User: Which surface does this nanobody cover on its target, a DUF2229 domain-containing protein from Treponema?
Target: MNFVFINPVSKNMYDKRELNNFISAKGFEIVECKTDWIKKVINKYKQRVLSANKTVIDMRCPPAVQLVKNSFPKLDVRYPSIEPILIHCAKEISQNYADKGKIFITTPCESLAEYGNALNLQNTIFITWNDFAKKIGCGLKKTILSESPIPPGFFSPLKVKTKSITGSEEIQNFFEKEDVSGYKLIEMLYCKNGCNNGDGVL
Starting binder: QVQLQESGGGLVQAGGSLRLSCAASAAIDSIYSMGWYRQAPGKERAAAAAATSGGATYAADSVKGRFTISRDNAKNTVYLQMNSLKPEDTAVYYCAALVLGPTFSRYWGQGTQVTVSS

The two are predicted to dock like this:
């Protein structure tokens, strides 16, 4: 049995009924996680911000984190051990389905797919949506999203001083020019305007 | 069935360098991801570095800036350049490949020992 998790960006690019019918016809069962990982991840950041004397870095986007660590290795910030939301969901799905068949976790970008594949989850692979769609011969009409289903401003419920940055050049410019100590949390996404512009969905 | 052959391990002093090679029996561009995992005595096997066919890379935090992965499709080979080696890098290093077909399969090499003396 083949299972597929369709990431939120990719799910929203298609008519829901058409996508579900096509996926099922190809012999895949669509799976979802049951846990509200958005809420749980926000709460994990709340705990880190409350306990930190330093600015906390958003860890949800591995390529953004890698850019900052490589370009600013002496930056005096906290990088909490909090995995991306998709990774939490993928671990739950793997735990529930890995003994029942093979699991495809679709991602909006290659960096997140490779991050996930490095975890070596049982009977589970991470694959960009574009590569998965190509594999199954998906010819459905695709709508490129102008906005992410999880847009910038993810941490607004925490009601702390936050800077939200999207785009690799914008991230670089911010850390070159700005004093981070004025913020409790820096939100960062590598792709300009969000994961709807990831290399695995465009 | 993909077979993976590692080479390039050995004994090196702390601060030194090694280059690991992994030759694949299938064309490397048909493999979705290739990489290196390592297992130190008494520990679980963990990813060190990996790369997709599209060029995206992963490196564990413990090796970032020191290890570089690259692919040579003409030779069906992936390389791990390991610089500034530390005693904690001592482990058996396994090449792994993730192959897409009608579904997917993960393949492992036999492993090569890397020992970093202090």
């Amino acid at each position: 049995m083949n299972f597929v998790f369709i990431n939120p960006v990719s799910k929203n690019m298609y008519d829901k009924r058409e996508l579900n019918n096509f996926i099922s016809a190809k012999g895949f069962e669509i799976v979802e996680c049951k846990t509200d990982w958005i809420k749980k991840v926000i709460n994990k950041y709340k705990q880190r911000v409350l306990s930190a004397n330093k600015t906390v870095i958003d860890m949800r986007c591995p390529p953004a984190v890698q850019l900052v660590k490589n370009s600013f290795p002496k930056l005096d910030v906290r990088y909490p051990s909090i995995e991306p939301i998709l990774i939490h969901c993928a671990k739950e799905i793997s735990q529930n389905y890995a003994d029942k068949g093979k699991i495809f976790i679709t991602t909006p970008c290659e960096s997140l797919a490779e991050y996930g594949n490095a975890l070596n989850l049982q009977n589970t692979i991470f694959i960009t949506w574009n590569d998965f769609a190509k594999k199954i011969g998906c010819g459905l009409k695709k709508t490129i999203l102008s906005e992410s289903p999880i847009p910038p401003g993810f941490f607004s419920p925490l009601k702390v001083k936050t800077k939200s940055i999207t785009g690799s050049e914008e991230i670089q410019n911010f850390f070159e020019k700005e004093d981070v100590s004025g913020y409790k949390l820096i939100e960062m996404l590598y792709c300009k305007n969000g994961c709807n512009n990831g290399d695995g969905v465009l | 069935q993909v077979q993976l052959q590692e080479s390039g391990g050995g004994l090196v002093q702390a601060g030194g360098s090694l280059r690991l090679s992994c030759a694949a029996s299938a064309a490397i561009d048909s493999i979705y991801s290739m990489g290196w995992y390592r297992q130190a005595p008494g520990k679980e096997r963990a990813a060190a570095a990996a790369a997709t066919s599209g060029g995206a890379t992963y490196a564990a935090d413990s090796v970032k800036g020191r290890f570089t992965i690259s692919r040579d499709n003409a030779k069906n080979t992936v390389y791990l350049q390991m610089n500034s080696l530390k005693p904690e890098d001592t482990a058996v290093y396994y090449c792994a490949a993730l192959v897409l077909g009608p579904t997917f399969s993960r393949y492992w090499g036999q492993g090569t020992q890397v020992t970093v003396s202090s």

Model: It covers a helix running from target E110 to A118, the loop at N120, and neighbouring strands bearing K102 and I125. The binder's CDR2 and framework lie along the helix, CDR3 lies on the strands, and CDR1 reaches target D131. Numbering is sequential along each chain, not an antibody scheme. Every structure and binding outcome here is a computer prediction, not a measurement.

User: Taking that design as the parent, how would you characterise the impact of T52->S + F104->I on the bound state?

Model: Its predicted stability is about the same, so the parent stays. In CDR2, serine keeps threonine's hydrogen bond to target E110 but loses touch with E114. In CDR3, isoleucine keeps the backbone bond to target K102 and still rests on the target's own F104 and I125. It trades packing against K102, N123 and T124 for contact with K135.

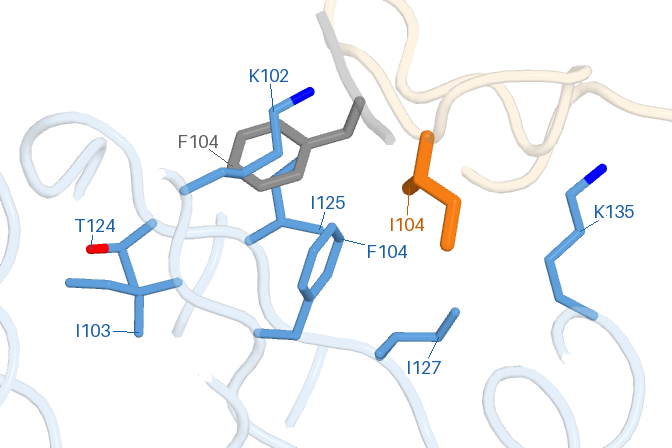
F104->I near target K102, F104 and I125, with the old side chain gray, the new one orange and target residues blue. In every panel, a dashed line is a polar contact in that particular model; the text counts only contacts that most of the models share.

User: Suppose G55->H + R106->F were present. Would this be a poorer binder?

Model: Yes, a far poorer one is predicted, with no reliable bound arrangement. G55 in CDR2 only grazes target E110, while R106 in CDR3 hydrogen-bonds to target N120 and the N117 backbone. Phenylalanine cannot make those bonds, though either substitution could be responsible.

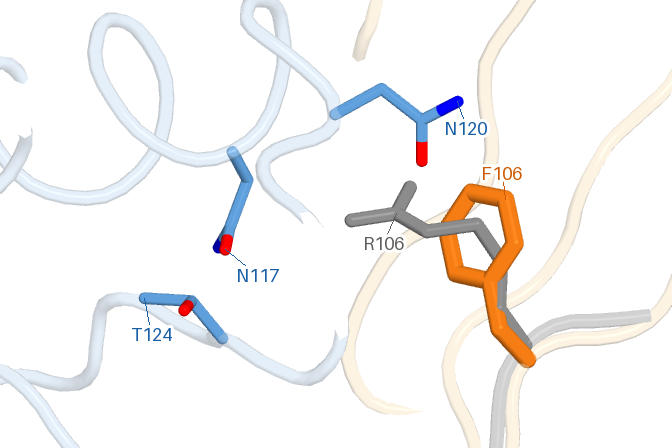
R106->F laid onto the parent's pose, beside target N117, N120 and T124.

User: Does T52->S + S105->D do anything to binding at all?

Model: Yes, it greatly strengthens predicted binding, and this mutant becomes the parent. S105 in CDR3 hardly reaches target K102, whereas aspartate forms a salt bridge with it. S52 keeps the bond to target E110, and binder Y37 gains one to the A118 backbone. Pairing opposite charges is a plausible source of the gain, but neither substitution is seen alone.

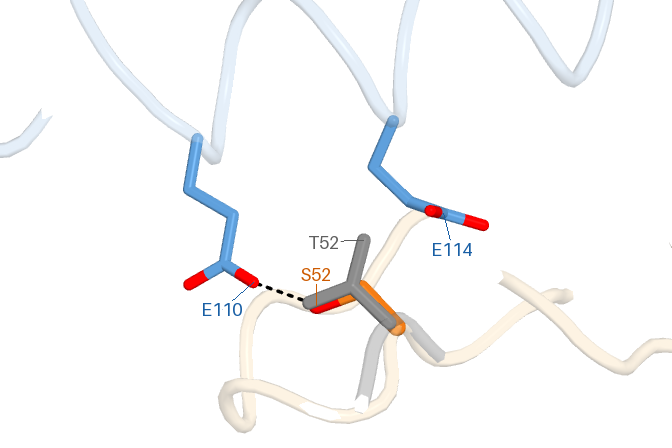
T52->S beside target E110 and E114.

User: How does G55->Y + A56->Y affect the bound state?

Model: It is predicted to be strongly destabilised. Y55 still only brushes target E110, and Y56 packs against S111 and E114 instead of E110. Binder Y58 loses E114, and Y37 loses its A118 bond. The rings may disturb how CDR2 sits on the helix.

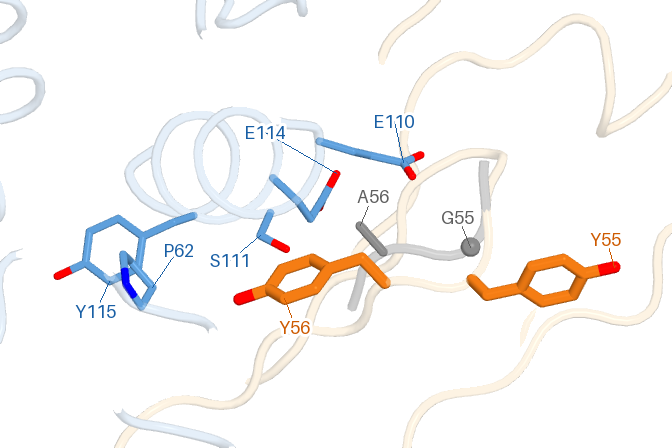
G55->Y + A56->Y near target E110, S111, E114 and Y115.

User: With Y58->W + D105->N, would it be a poorer binder?

Model: Yes, much poorer in the prediction. Tryptophan covers the same target residues as tyrosine, E114, Y115 and A118, but neutral asparagine gives up the salt bridge with K102. That fits a role for the charge, without clearing the larger ring.

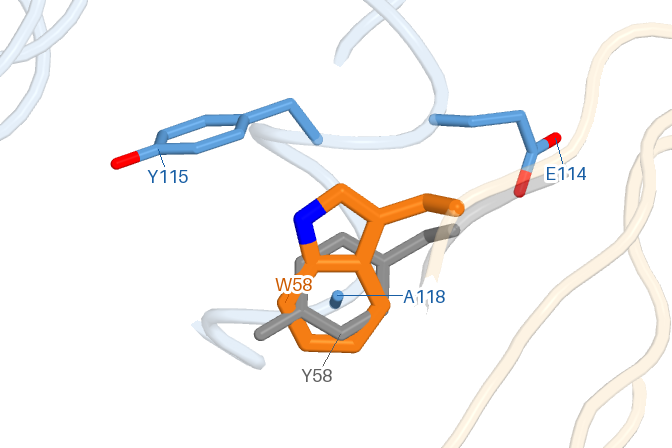
Y58->W against target E114, Y115 and A118.

User: Does Y32->Q + G55->Y do anything to binding?

Model: Yes, it sharply weakens predicted binding, and no dependable pose emerges. Y32 in CDR1 rests on target I127 and hydrogen-bonds to D131 and the T128 backbone. Glutamine lacks its flat packing surface, but G55->Y also appears in an earlier poor mutant, so the cause is uncertain.

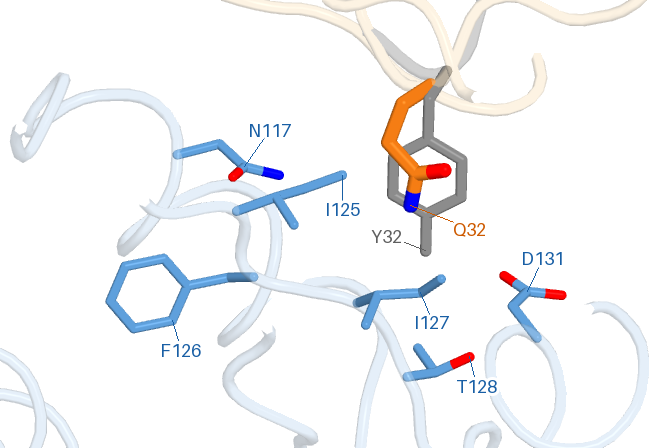
Y32->Q laid onto the parent's pose, near target I127, T128 and D131.

User: What is the impact of L98->T + T103->W on the bound state?

Model: The model has it heavily destabilised and cannot place the binder with confidence. In the parent's CDR3, L98 lies against target N117 and I125, and T103 against K102. Threonine offers less hydrophobic surface at 98, and tryptophan may be too large at 103.

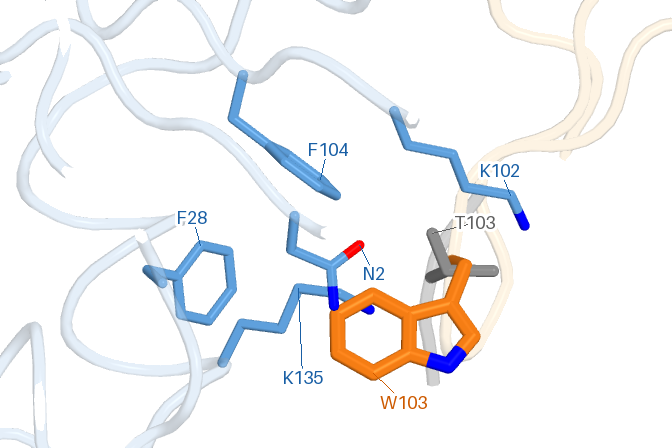
T103->W near target N2, F28, K102 and F104.

User: Suppose L98->I + F104->R were present. Would binding suffer?

Model: Yes, severely by prediction, again without a trustworthy pose. Isoleucine keeps position 98 hydrophobic. Arginine replaces the ring lying on target F104 and I125 with a positive charge near K102, which seems the likelier problem.

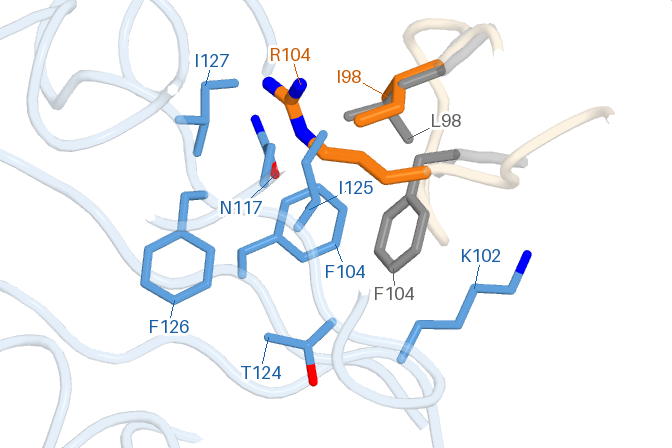
L98->I + F104->R laid onto the parent's pose, near target K102, F104, N117 and I125.

User: Does A50->G + P102->A change binding at all?

Model: Yes, it is expected to weaken it greatly, leaving the pose uncertain. A50 in CDR2 just skims target E114, and P102 in CDR3 bonds to K135 through its backbone. Such modest contacts do not explain the result.

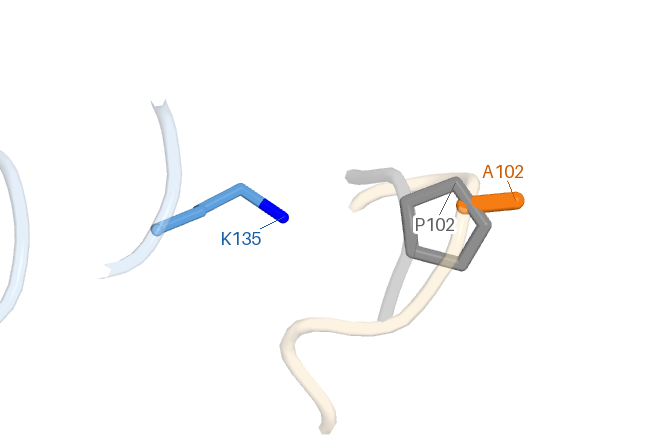
P102->A beside target K135.

User: How would you characterise the bound state with F104->L + R106->K?

Model: It is greatly destabilised in the model. Leucine retains the backbone bond to target K102 and packing on F104 and I125, but no longer packs on K102, N123 or T124. Lysine still bonds to target N120, yet loses arginine's packing there and its bond to the T124 backbone. Since isoleucine at 104 sheds similar contacts in a neutral mutant, arginine's branched, hydrogen-bonding tip may matter here.

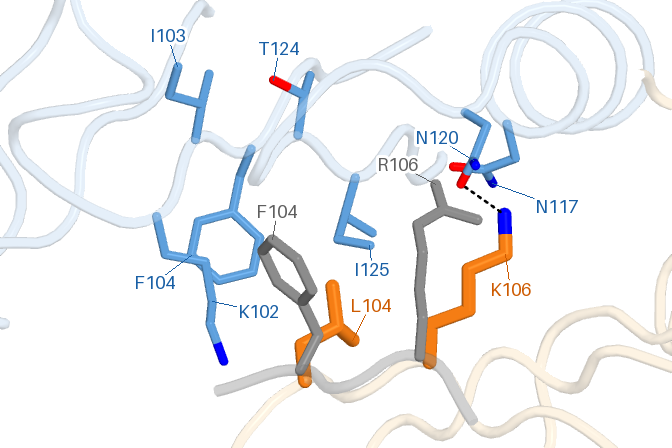
F104->L + R106->K near target F104, N120, T124 and I125.

User: Would L98->I + P102->R make it a poorer binder?

Model: No, a better one is predicted, and it becomes the parent. I98 meets target N117 and I125 as leucine does, and R102 keeps proline's backbone bond to K135. The visible gain is next door, where binder T103 now hydrogen-bonds to target K102 and, through its backbone, to K135. CDR3 may settle differently, though neither substitution can be credited alone.

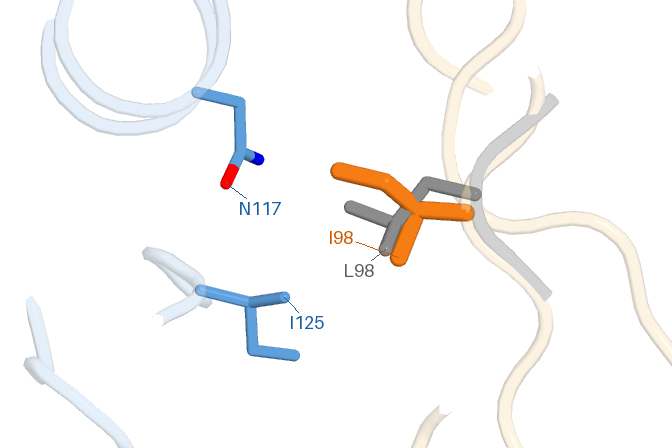
L98->I against target N117 and I125.

User: Does S52->N + T103->W do anything to binding?

Model: Yes, predicted binding weakens a great deal. N52 still bonds to target E110 but leaves E114. W103 packs on target N2, F28 and F104, forfeiting threonine's bonds to K102 and K135. The added nonpolar contact apparently fails to offset the losses.

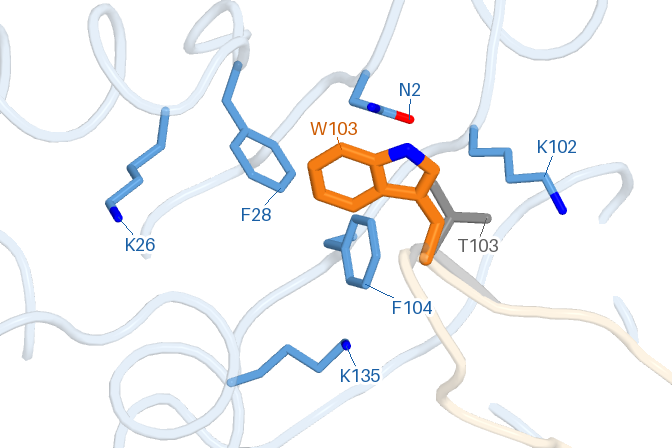
T103->W near target N2, F28, K102, F104 and K135.

User: What does A56->N + F104->S do to the bound state?

Model: It is predicted to be far less stable. N56 hydrogen-bonds to target E110 and S111, and S104 to K135. However, serine loses the ring's packing across target N123, T124 and I125, and binder Y58 slips off E114. The new polar contacts seem a poor exchange for that packing.

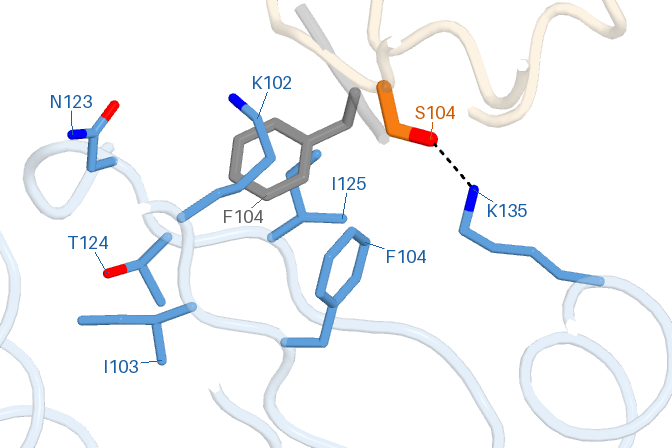
F104->S near target K102, F104, I125 and K135.

User: Suppose G54->R + A56->H were present. Would this be a poorer binder?

Model: Yes, far poorer by prediction. Where glycine scarcely meets target E110, R54 forms salt bridges with E110 and D131. H56 bonds to target S111 and D199, but alanine's backbone bond to E110 disappears, as do the binder's Y58 contact with E114 and Y37 bond to A118. Larger CDR2 residues may gain local contacts at the expense of the fit along the helix.

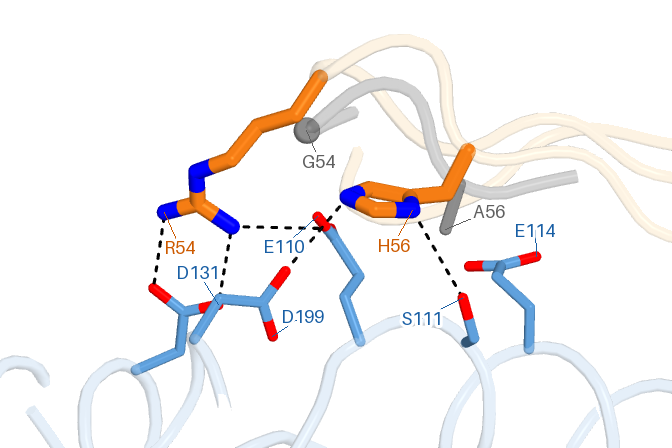
G54->R + A56->H near target E110, S111, D131 and D199.

User: Does S33->A + T103->E affect binding at all?

Model: Yes, it greatly weakens modelled binding. Alanine in CDR1 lacks the hydroxyl that bonds to target E114. E103 makes only glancing contact with K102, forming no salt bridge and losing threonine's bonds to K102 and K135. An opposite charge nearby is evidently no guarantee of pairing.

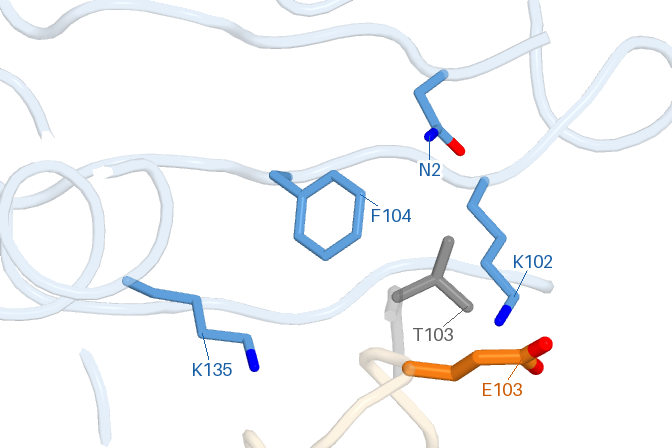
T103->E near target K102, F104 and K135.

User: How would you characterise the impact of Y32->Q + Y58->W on the bound state?

Model: Strong destabilisation is predicted. Q32 keeps a bond to target D131 but loses the I127 packing and the T128 backbone bond. W58 covers the same helix residues as tyrosine, while binder Y37 loses its A118 bond. The missing ring at 32 is a plausible cause, though both substitutions also appear in other poor mutants.

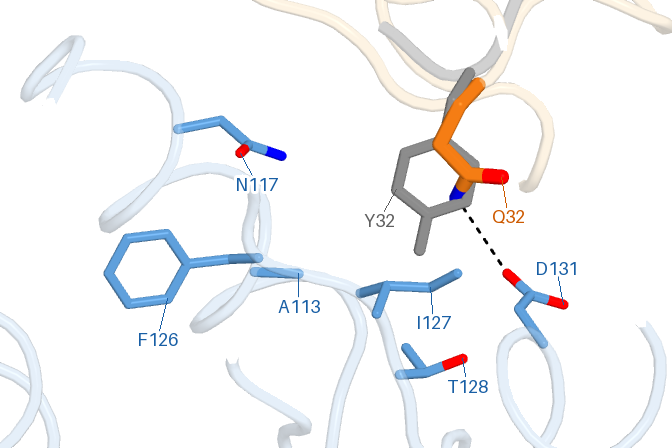
Y32->Q near target I127, T128 and D131.

User: Which design comes out best?

Model: The one carrying T52->S + L98->I + P102->R + S105->D. It is predicted to bind far better than the starting design, with a confidently modelled interface.
Final binder: QVQLQESGGGLVQAGGSLRLSCAASAAIDSIYSMGWYRQAPGKERAAAAAASSGGATYAADSVKGRFTISRDNAKNTVYLQMNSLKPEDTAVYYCAAIVLGRTFDRYWGQGTQVTVSS

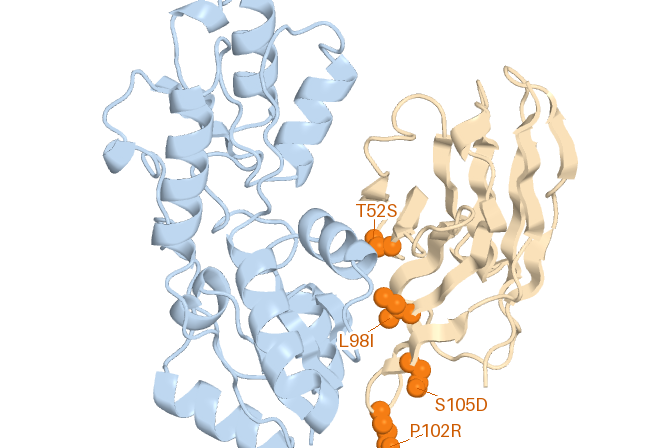
The final complex, with the target pale blue, the binder pale orange and the side chains that differ from the start as orange spheres.

User: What does this target want from a binder?

Model: Along the strands, the predictions favor a hydrophobic residue at binder 104, phenylalanine or perhaps isoleucine, and isoleucine or leucine at 98, both lying on target I125. They favor threonine at 103 and aspartate at 105 to engage target K102, arginine at 106 for N120 and the nearby backbone, and tyrosine at 32 for I127, T128 and D131. Binder 102 contacts the target through its backbone, and arginine is accepted there.

Along the helix, they favor small hydroxyl side chains at binder 33 and 52 for target E114 and E110, with Y37 and Y58 around A118. They disfavor bulk at binder 54 to 56, tryptophan at 58 or 103, polar residues at 104, and removing the charge at 105. Because the substitutions come in pairs, each preference is an inference.